Mutating a nanobody against magnesium-dependent phosphatase-1

The surface this nanobody covers on Chitinophaga magnesium-dependent phosphatase-1 is made of two helical stretches. One presents tryptophans flanked by glutamines, and the other a glutamate among aliphatic and polar side chains.

Target sequence: MEQVILLDIDGVMITAVSWRPVSLQGDEFYAFSPVAQQWLDWLMTQCNAHIILTSNHRSRYSNEAWLQLFRGRCPHVKSVQVMDDYLPPKKGMTRLQELNEWVRLHGDRHRYVIIDDDSSLLSLTEKARPRWVRTMPIMGLDQVAAEKALAVLQAH

Starting nanobody: QVQLQESGGGLVQPGGSLRLSCAASGLTSEVAPSSWYRQAPGKERELVATTLGLTGLTQYADSVKGRFTISRDNAKNTVSLQMNSLKPEDTAVYYCNLPSMRRLILLNYWGQGTQVTVSS

Modelled complex:
């Protein structure tokens, strides 16, 4: 069964601190938090998960461009695809609605984890909620979140 | 300065057992995940086992499940790999690995390796 990480960027890979500006890297996208970058890369050394990008930024680049962007920050990332490839075309869906729909369509065929800071995900279905690793926006993806994510991926 | 020392390798017959140990020095009170990797001649290094730092949850490569057991003694800063029912394909140099955060930088510490040879 394929392993999947449903990954947000804001509040996960990029911390949401109002007093610090977010720097750009050479590919003109925002620099990831050093902590989050290193822990995502560690997580990728521990599993063969495919990244499905849920971020509001996801329309900005192609899947190939996202993969190169991620590998430039996290060399052990193996694949990245945008969430839109997995959902029917629809406008105005909230993050919760997109995740519930993905879980409805694809969740039974994957071992998956959702890494996201959005508090609306408290309303995920009972099957999906245990697969959510909630980040704090100020911290992002840290050791606690990365170890939880691996544990969720190893669970059935 | 963090230093890792692997020990416990050697020559063993198929079906035998070995216990590898990895002693860490220079770490303060960090509770990091710990992993064993192995590399056979002409092959890429592969993950063998991991024990999570915060929960102690373990995972294993499919090829070693049921035969190998990773364990950790936080008081002694040691990580061990009990290897039972050894097979010739387990022949490799075994390395321990420990990521550790220092001033918000994740540093990967590796030992020098210990040779395991399984041959009849």
């Amino acid at each position: 069964m394929e392993q999947v990480i449903l990954l947000d960027i804001d509040g996960v890979m990029i911390t949401a601190v109002s007093w610090r500006p977010v720097s750009l890297q050479g590919d003109e996208f925002y620099a990831f938090s050093p902590v989050a970058q290193q822990w995502l890369d560690w997580l990728m050394t521990q599993c063969n998960a495919h990244i499905i990008l849920t971020s509001n930024h996801r329309s900005r680049y192609s899947n190939e461009a996202w993969l190169q962007l991620f590998r430039g920050r996290c060399p052990h990332v193996k694949s990245v695809q945008v969430m839109d490839d997995y959902l029917p075309p629809k406008k105005g869906m909230t993050r919760l609605q997109e995740l519930n729909e993905w879980v409805r369509l694809h969740g039974d065929r994957h071992r998956y984890v959702i890494i996201d800071d959005d508090s609306s995900l408290l309303s995920l279905t009972e099957k999906a909620r245990p697969r959510w690793v909630r980040t704090m926006p100020i911290m992002g993806l840290d050791q606690v979140a990365a170890e939880k994510a691996l544990a969720v991926l190893q669970a059935h | 300065q963090v230093q890792l020392q692997e020990s416990g390798g050697g020559l063993v017959q198929p079906g035998g057992s070995l216990r590898l140990s990895c002693a860490a020095s220079g770490l303060t009170s960090e509770v990091a995940p710990s992993s064993w990797y192995r590399q056979a001649p002409g092959k890429e290094r592969e993950l063998v086992a991991t024990t999570l730092g915060l929960t102690g949850l373990t995972q294993y490569a499919d090829s070693v499940k049921g035969r190998f057991t990773i364990s950790r003694d936080n008081a002694k800063n040691t990580v061990s790999l009990q290897m039972n029912s050894l097979k010739p394909e387990d022949t490799a140099v075994y390395y321990c690995n420990l990521p550790s955060m220092r001033r918000l930088i994740l540093l990967n510490y590796w030992g020098q390796g210990t040779q395991v040879t399984v041959s009849s």

All structures and binding effects here are computed, and none has been tested experimentally. Numbering runs sequentially along each chain, with no antibody scheme. Residues belong to the binder unless marked as the target's.

At the start, CDR3 lies against target Val35, Gln38, Trp39 and Trp42, with CDR1 sharing the tryptophans. CDR2 reaches from target Trp42 and Gln46 to the helix carrying Glu147.

The first variant is G53A/L104G/L106M. Gly53 makes a backbone hydrogen bond to target Glu147, Leu104 grazes target Pro34, Val35 and Gln38, and Leu106 rests against that glutamine with a backbone bond. The predicted binding call is a gain, so this becomes the running best. Both bonds persist, Gly104 adds a backbone bond to target Gln38, and Met106 also reaches target Trp39 and Trp42. Flexible, sulfur-bearing methionine plausibly suits those rings, though no mutation can be credited alone.

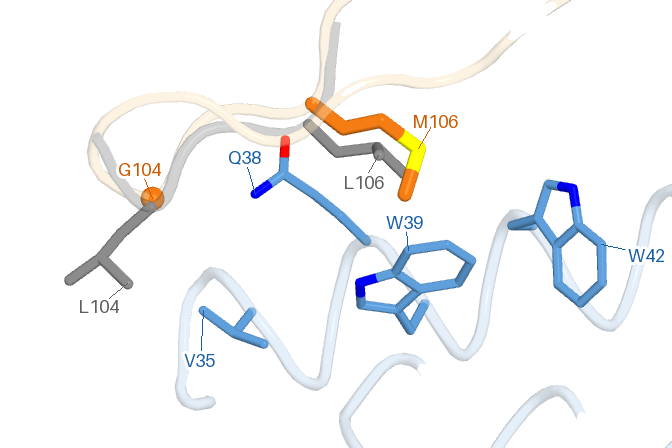
L106M and L104G beside target Gln38, Trp39 and Trp42, with old side chains gray, new ones orange and target residues blue. In every panel, a dashed line is a polar contact in that particular model; the discussion ignores those that don't recur across predictions.

In S35G/T55I/L57K/P99G, Ser35 and Thr55 start out brushing target Gln46 and Glu147 respectively, while Leu57 sits on target Ala151 and Pro99 on target Trp42. The set is predicted to fall far short of the running best. No reliable bound arrangement emerges, so any explanation is inference. The new glycines may loosen the support for the loops.

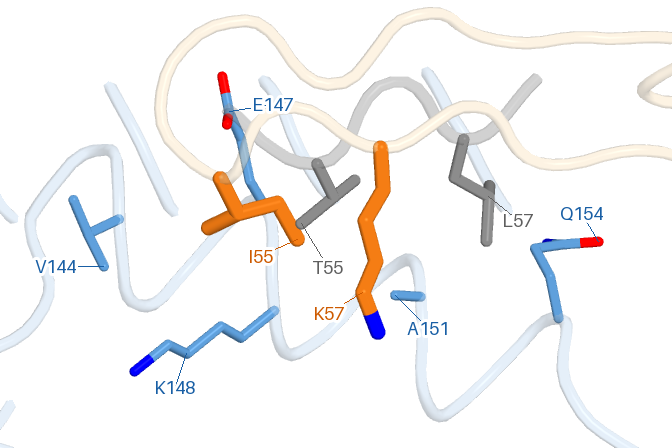
T55I and L57K near target Glu147, Lys148 and Ala151.

P33V/L57V/P99L replaces Pro33, which lies on target Trp39 and Trp42, along with Leu57 at target Ala151 and Pro99 at target Trp42. It is expected to weaken binding greatly, and the nanobody's placement becomes uncertain. Proline both restrains a loop and stacks well on aromatic rings, a combination that valine and leucine may fail to supply.

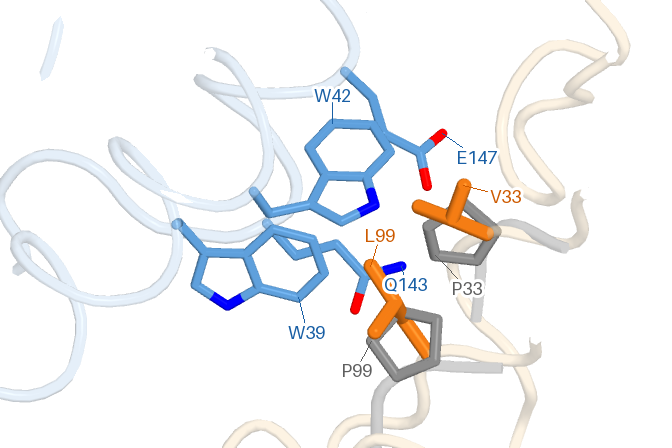
P33V and P99L overlaid on the earlier pose, with target Trp39 and Trp42.

E30S/P33A changes Glu30, which has no lasting target contact, and Pro33 on the target tryptophans. If we introduce it, we see much looser predicted binding, with no dependable complex. Losing the proline ring is the likelier cause, although an indirect role for Glu30 remains possible.

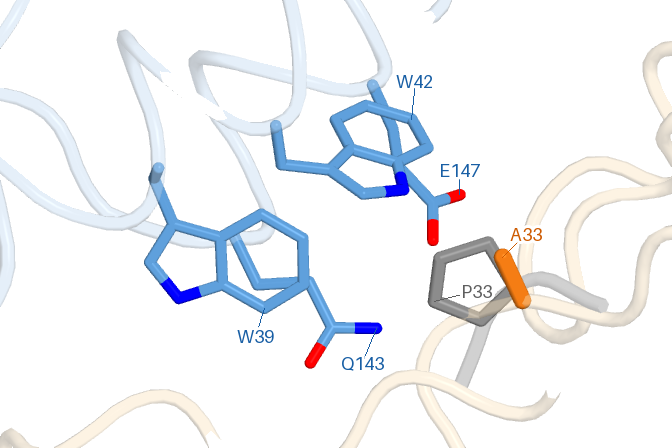
P33A overlaid on the earlier pose, beside target Trp39 and Trp42.

Next is L52G/P99R/I105T/M106L. Leu52 bridges target Trp42 and Glu147, Pro99 and Met106 also meet that tryptophan, and Ile105 skims target Gln38. The computed call is a large loss, and the binding geometry is unresolved. Removing the leucine side chain and bringing in a charged arginine could spoil the nonpolar cover over target Trp42.

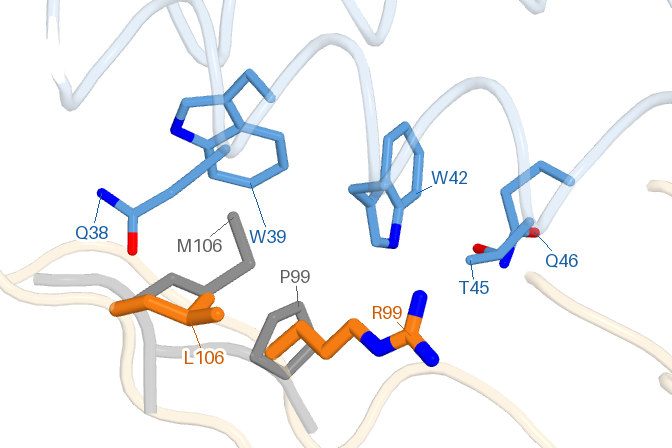
M106L and P99R overlaid on the earlier pose, near target Gln38, Trp39 and Trp42.

L52A/M106L shortens Leu52, between target Trp42 and Glu147, and replaces Met106 on target Gln38 and the tryptophans. The pair is predicted to underperform the running best by a wide margin, without a trustworthy placement. Since the starting design docks with Leu106, suspicion leans toward a gap left by Ala52.

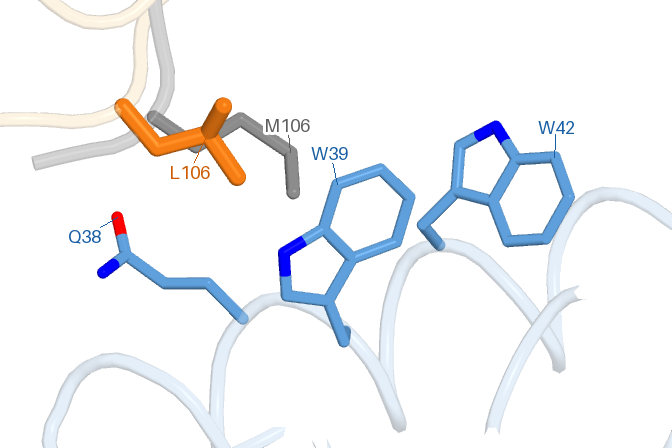
M106L overlaid on the earlier pose, with target Gln38, Trp39 and Trp42.

P33R/I105L alters Pro33 on the target tryptophans and Ile105 at the fringe of target Gln38. It is expected to weaken binding sharply, and no new contacts can be assigned. Arginine can stack on tryptophan, but it may be too long and polar for the space a compact proline fills.

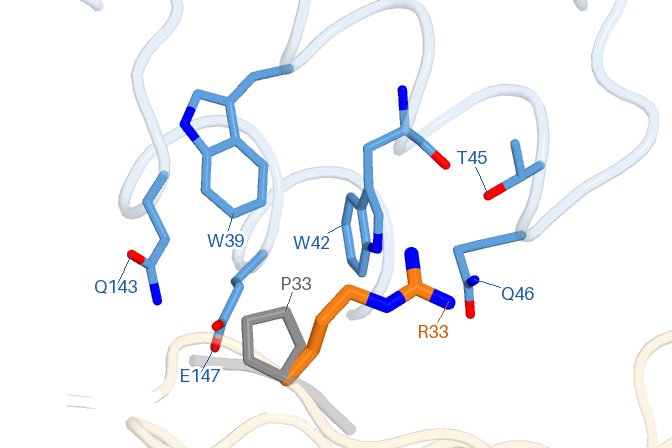
P33R overlaid on the earlier pose, among target Trp39, Trp42 and Glu147.

M101Q/R102E/G104T/M106L rewrites much of CDR3. Met101 contacts target Val35 and Trp39, Arg102 has no stable partner, and Gly104 and Met106 bond through the backbone to target Gln38. With these mutations, we see far looser modelled binding and no settled complex. Polar glutamine may suit the nonpolar patch poorly, and branched threonine may disfavor the loop shape that glycine allows.

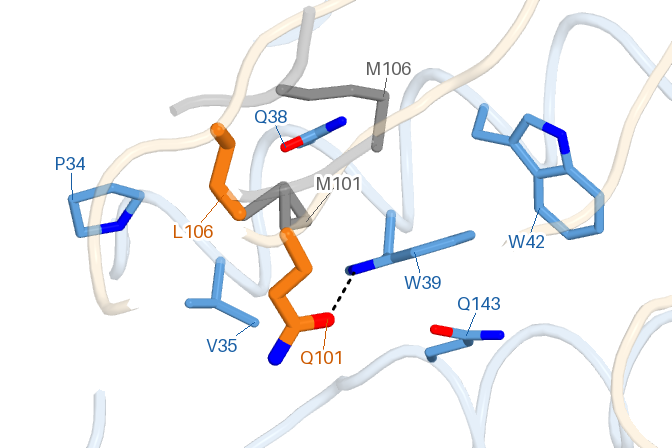
M106L and M101Q near target Val35, Gln38, Trp39 and Trp42.

M101L/G104Y/I105S changes Met101 on target Val35 and Trp39, plus Gly104 and Ile105 beside target Gln38. The predicted call is a heavy loss, with the docking left in doubt. Leucine keeps position 101 nonpolar, so the trouble could be its shape, the bulk of tyrosine or the loss of isoleucine's support within the loop.

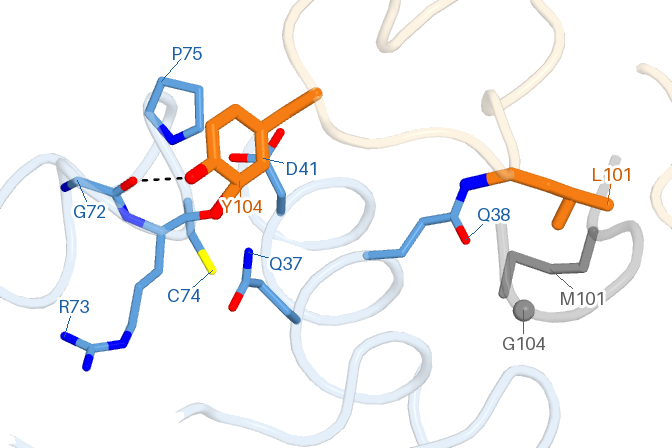
M101L and G104Y with target Gln37, Gln38, Asp41 and Arg73.

L54N/G104Y involves both helices. Leu54 lies across target Gln143, Val144 and Glu147, and Gly104 bonds to target Gln38. Against the running best, the pair is predicted to do much worse, and it finds no convincing position. Asparagine probably gives up nonpolar packing, though Tyr104, shared with the previous variant, is also suspect.

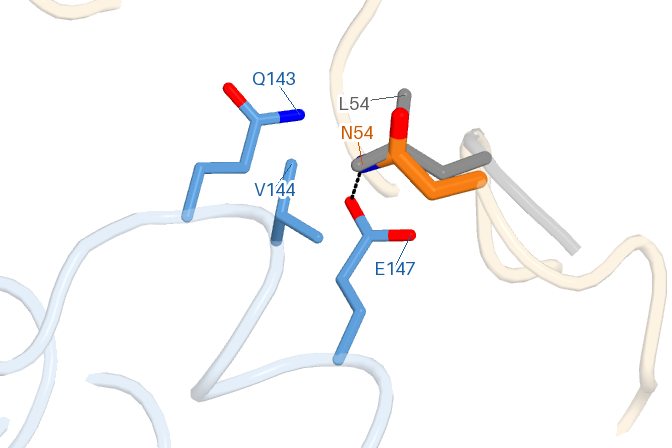
L54N beside target Gln143, Val144 and Glu147.

L54I/L57S changes that same Leu54 over target Val144 and its neighbors, together with Leu57 on target Ala151. It is expected to improve binding, and it becomes the running best. Ile54 keeps the leucine's contacts, including a backbone bond to target Glu147, while Ser57 only grazes target Ala151. Nearby, Leu52 now reaches target Leu150, and Thr55 settles against target Glu147 with a backbone bond. The two mutations may together let CDR2 sit closer to the helix.

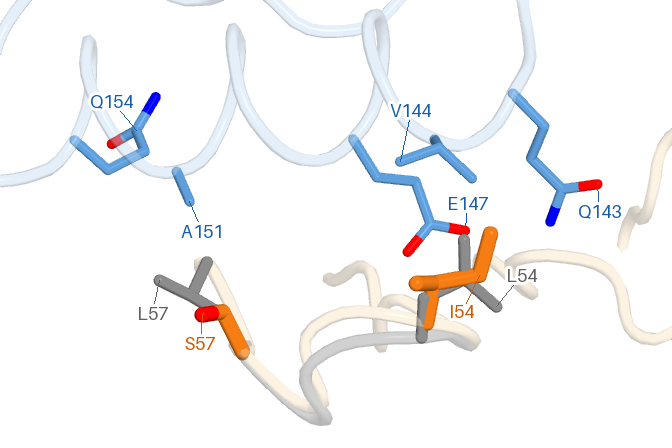
L54I and L57S with target Val144, Glu147 and Ala151.

L52Y/A53Y/I54H puts rings at three positions around target Glu147. Leu52 also touches target Trp42 and Leu150, while Ala53 and Ile54 supply backbone bonds to the glutamate. If we make these changes, predicted binding is far looser and no clear interface remains. The rings probably crowd a closely fitted loop.

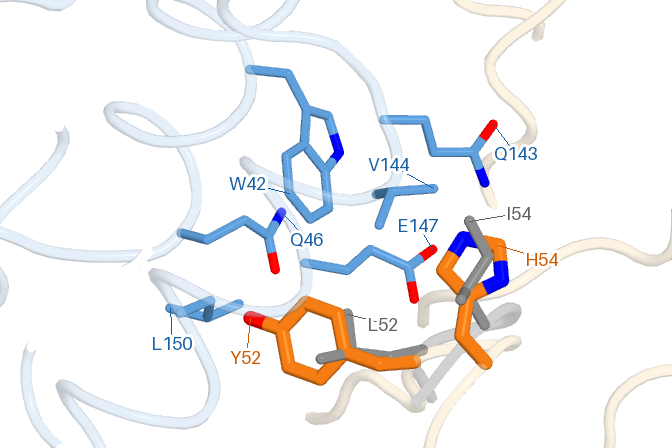
I54H and L52Y overlaid on the earlier pose, near target Trp42, Glu147 and Leu150.

P33L/G104M/I105L/M106W replaces Pro33 and Met106 on the target tryptophans, and Gly104 and Ile105 by target Gln38. The modelled call is a large loss, without a credible bound structure. All the new side chains are hydrophobic, which suggests that this patch needs a particular fit as well as nonpolar character.

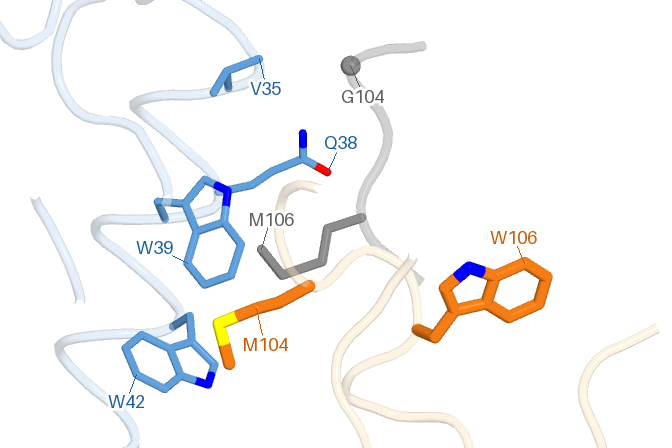
M106W and G104M overlaid on the earlier pose, with target Gln38, Trp39 and Trp42.

A53S/I54L/S57L/M106L restores three starting leucines and adds a hydroxyl at position 53. Beforehand, Ala53 and Ile54 bond to target Glu147, Ser57 skims target Ala151, and Met106 covers target Gln38, Trp39 and Trp42. The set is predicted to trail the running best badly. Ser53 gains hydrogen bonds to target Gln143 and Glu147, and Pro33 now touches that glutamate. However, Leu54 loses target Gln143, Leu106 loses target Trp42, Leu52 leaves target Leu150, and Thr55 gives up its hold on target Glu147. The added polar bonds apparently cannot repay the poorer seating.

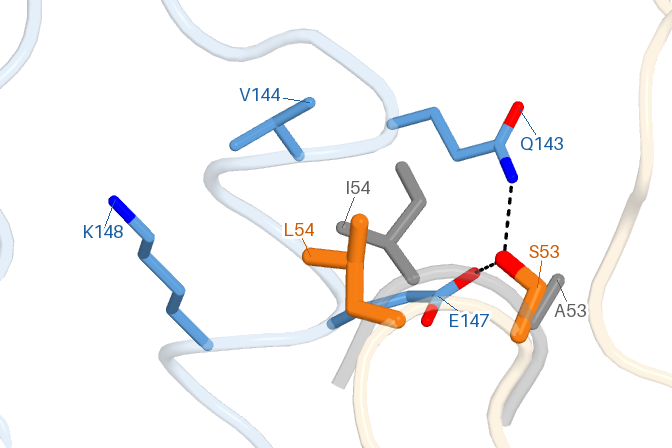
I54L and A53S beside target Gln143, Val144 and Glu147.

L52K/I54H/M106L changes Leu52 and Met106, which share target Trp42, and Ile54 over target Val144. It is expected to weaken binding severely, leaving the orientation undetermined. Lysine could in principle pair with target Glu147, but burying its charge between target Trp42 and Leu150 is likely costly.

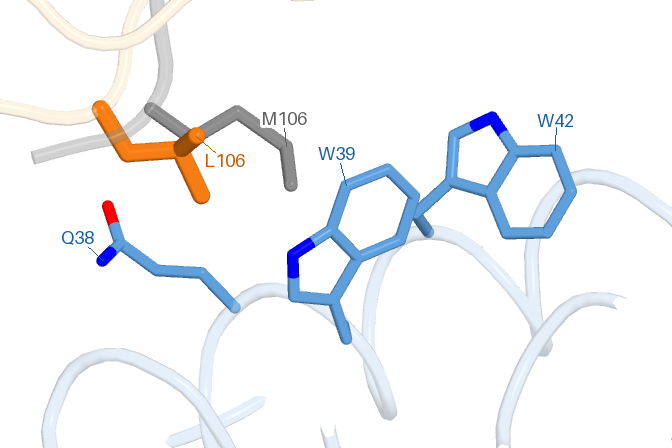
M106L overlaid on the earlier pose, next to target Gln38, Trp39 and Trp42.

In V31E/M101Q, the outgoing Val31 has a backbone bond to target Gln143, and Met101 at this stage touches target Val35, Gln38 and Trp39. Introducing the pair gives much looser computed binding, with no reliable contacts to inspect. Gln101 may again be too polar, though the new charge in CDR1 could matter as much.

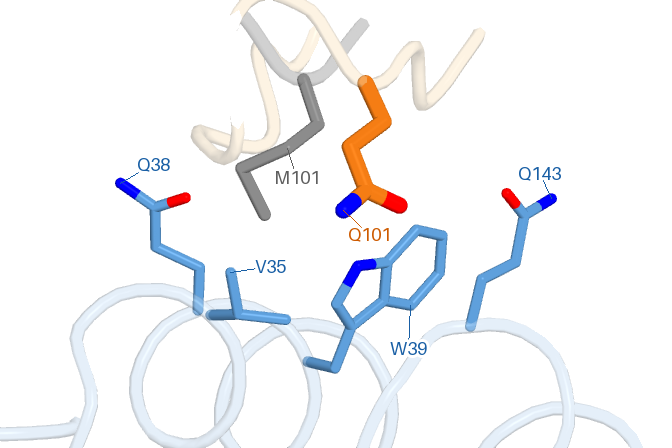
M101Q near target Val35, Gln38 and Trp39.

T50E/S57N/G104R replaces Thr50, which rests on target Gln46 and hydrogen bonds to it, along with Ser57 near target Ala151 and Gly104 at target Gln38. The predicted call is a steep loss, and the complex is poorly defined. Glutamate may be too long to reproduce threonine's close contact, but the other mutations cannot be excluded.

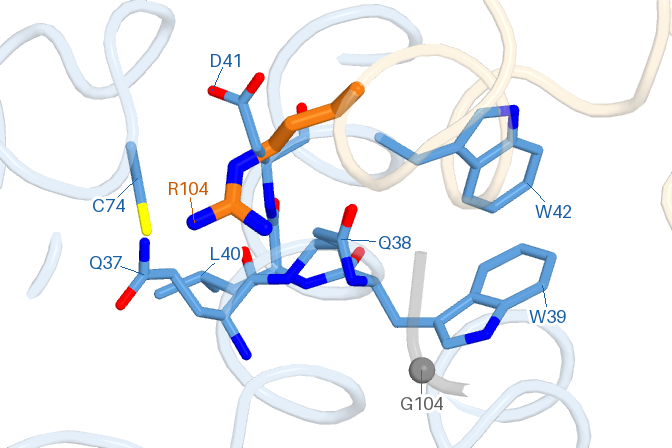
G104R overlaid on the earlier pose, with target Gln37, Gln38 and Asp41.

S29F/T55V/R102E/G104N includes Ser29 and Arg102, neither in lasting contact with the target. Thr55 lies against target Glu147 and Lys148, and Gly104 bonds to target Gln38. The set is predicted to outperform the running best and is carried forward. Val55 keeps threonine's packing and backbone bond, suggesting that the hydroxyl is dispensable. Asn104 retains its backbone bond and adds contact with target Pro34, while Phe29 and Glu102 find no steady partner. Meanwhile, Gln59 loses a hydrogen bond to target Gln46, Pro99 loses contact with target Trp39, and Met101 leaves target Val35. These mixed changes do not clearly explain the gain.

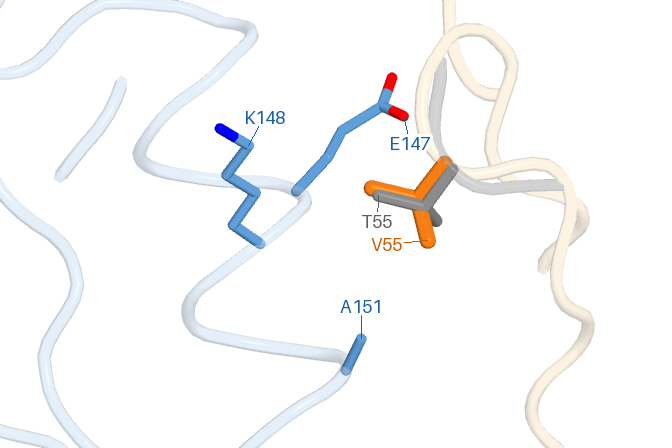
T55V beside target Glu147, Lys148 and Ala151.

That variant is the overall best, carrying S29F/G53A/L54I/T55V/L57S/R102E/L104N/L106M relative to the start. Its predicted binding is far better than the starting nanobody's, and its interface is modelled with confidence.

Final nanobody: QVQLQESGGGLVQPGGSLRLSCAASGLTFEVAPSSWYRQAPGKERELVATTLAIVGSTQYADSVKGRFTISRDNAKNTVSLQMNSLKPEDTAVYYCNLPSMERNIMLNYWGQGTQVTVSS

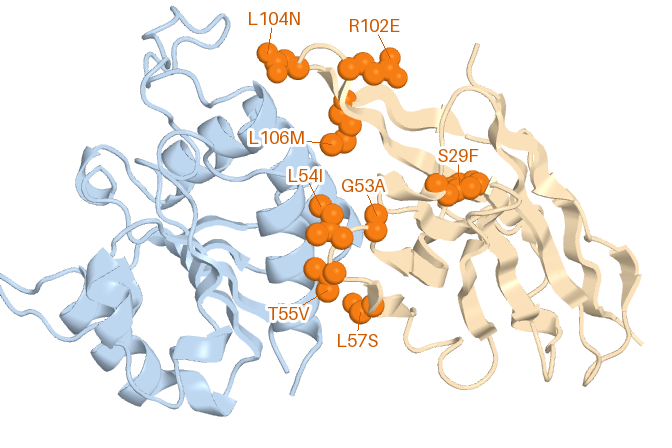
The whole final complex, with the target pale blue, the binder pale orange and side chains that differ from the start as orange spheres.

For this target, the predictions favor closely fitting nonpolar side chains around its Trp39 and Trp42, supplied by the binder's Pro33, Leu52, Met101 and Met106. Along the other helix they favor a compact CDR2, with small Ala53 and branched Ile54 and Val55 making backbone bonds to target Glu147, and a small serine at 57. At the edges, Asn104 and Met106 hold target Gln38 through backbone bonds, Val31 does likewise for target Gln143, Leu47 and Thr50 meet target Gln46, and Gln59 lies on target Leu150 and Gln154.

The predictions disfavor variants that replace Pro33, Leu52, Pro99 or Met101, crowd the contact loops with aromatic rings, or put charge into packed positions. Because every mutation comes with others, these preferences are inferred from combinations. Overall, they favor modest changes in side-chain shape that preserve the cover over the tryptophans and the backbone bonds to both helices.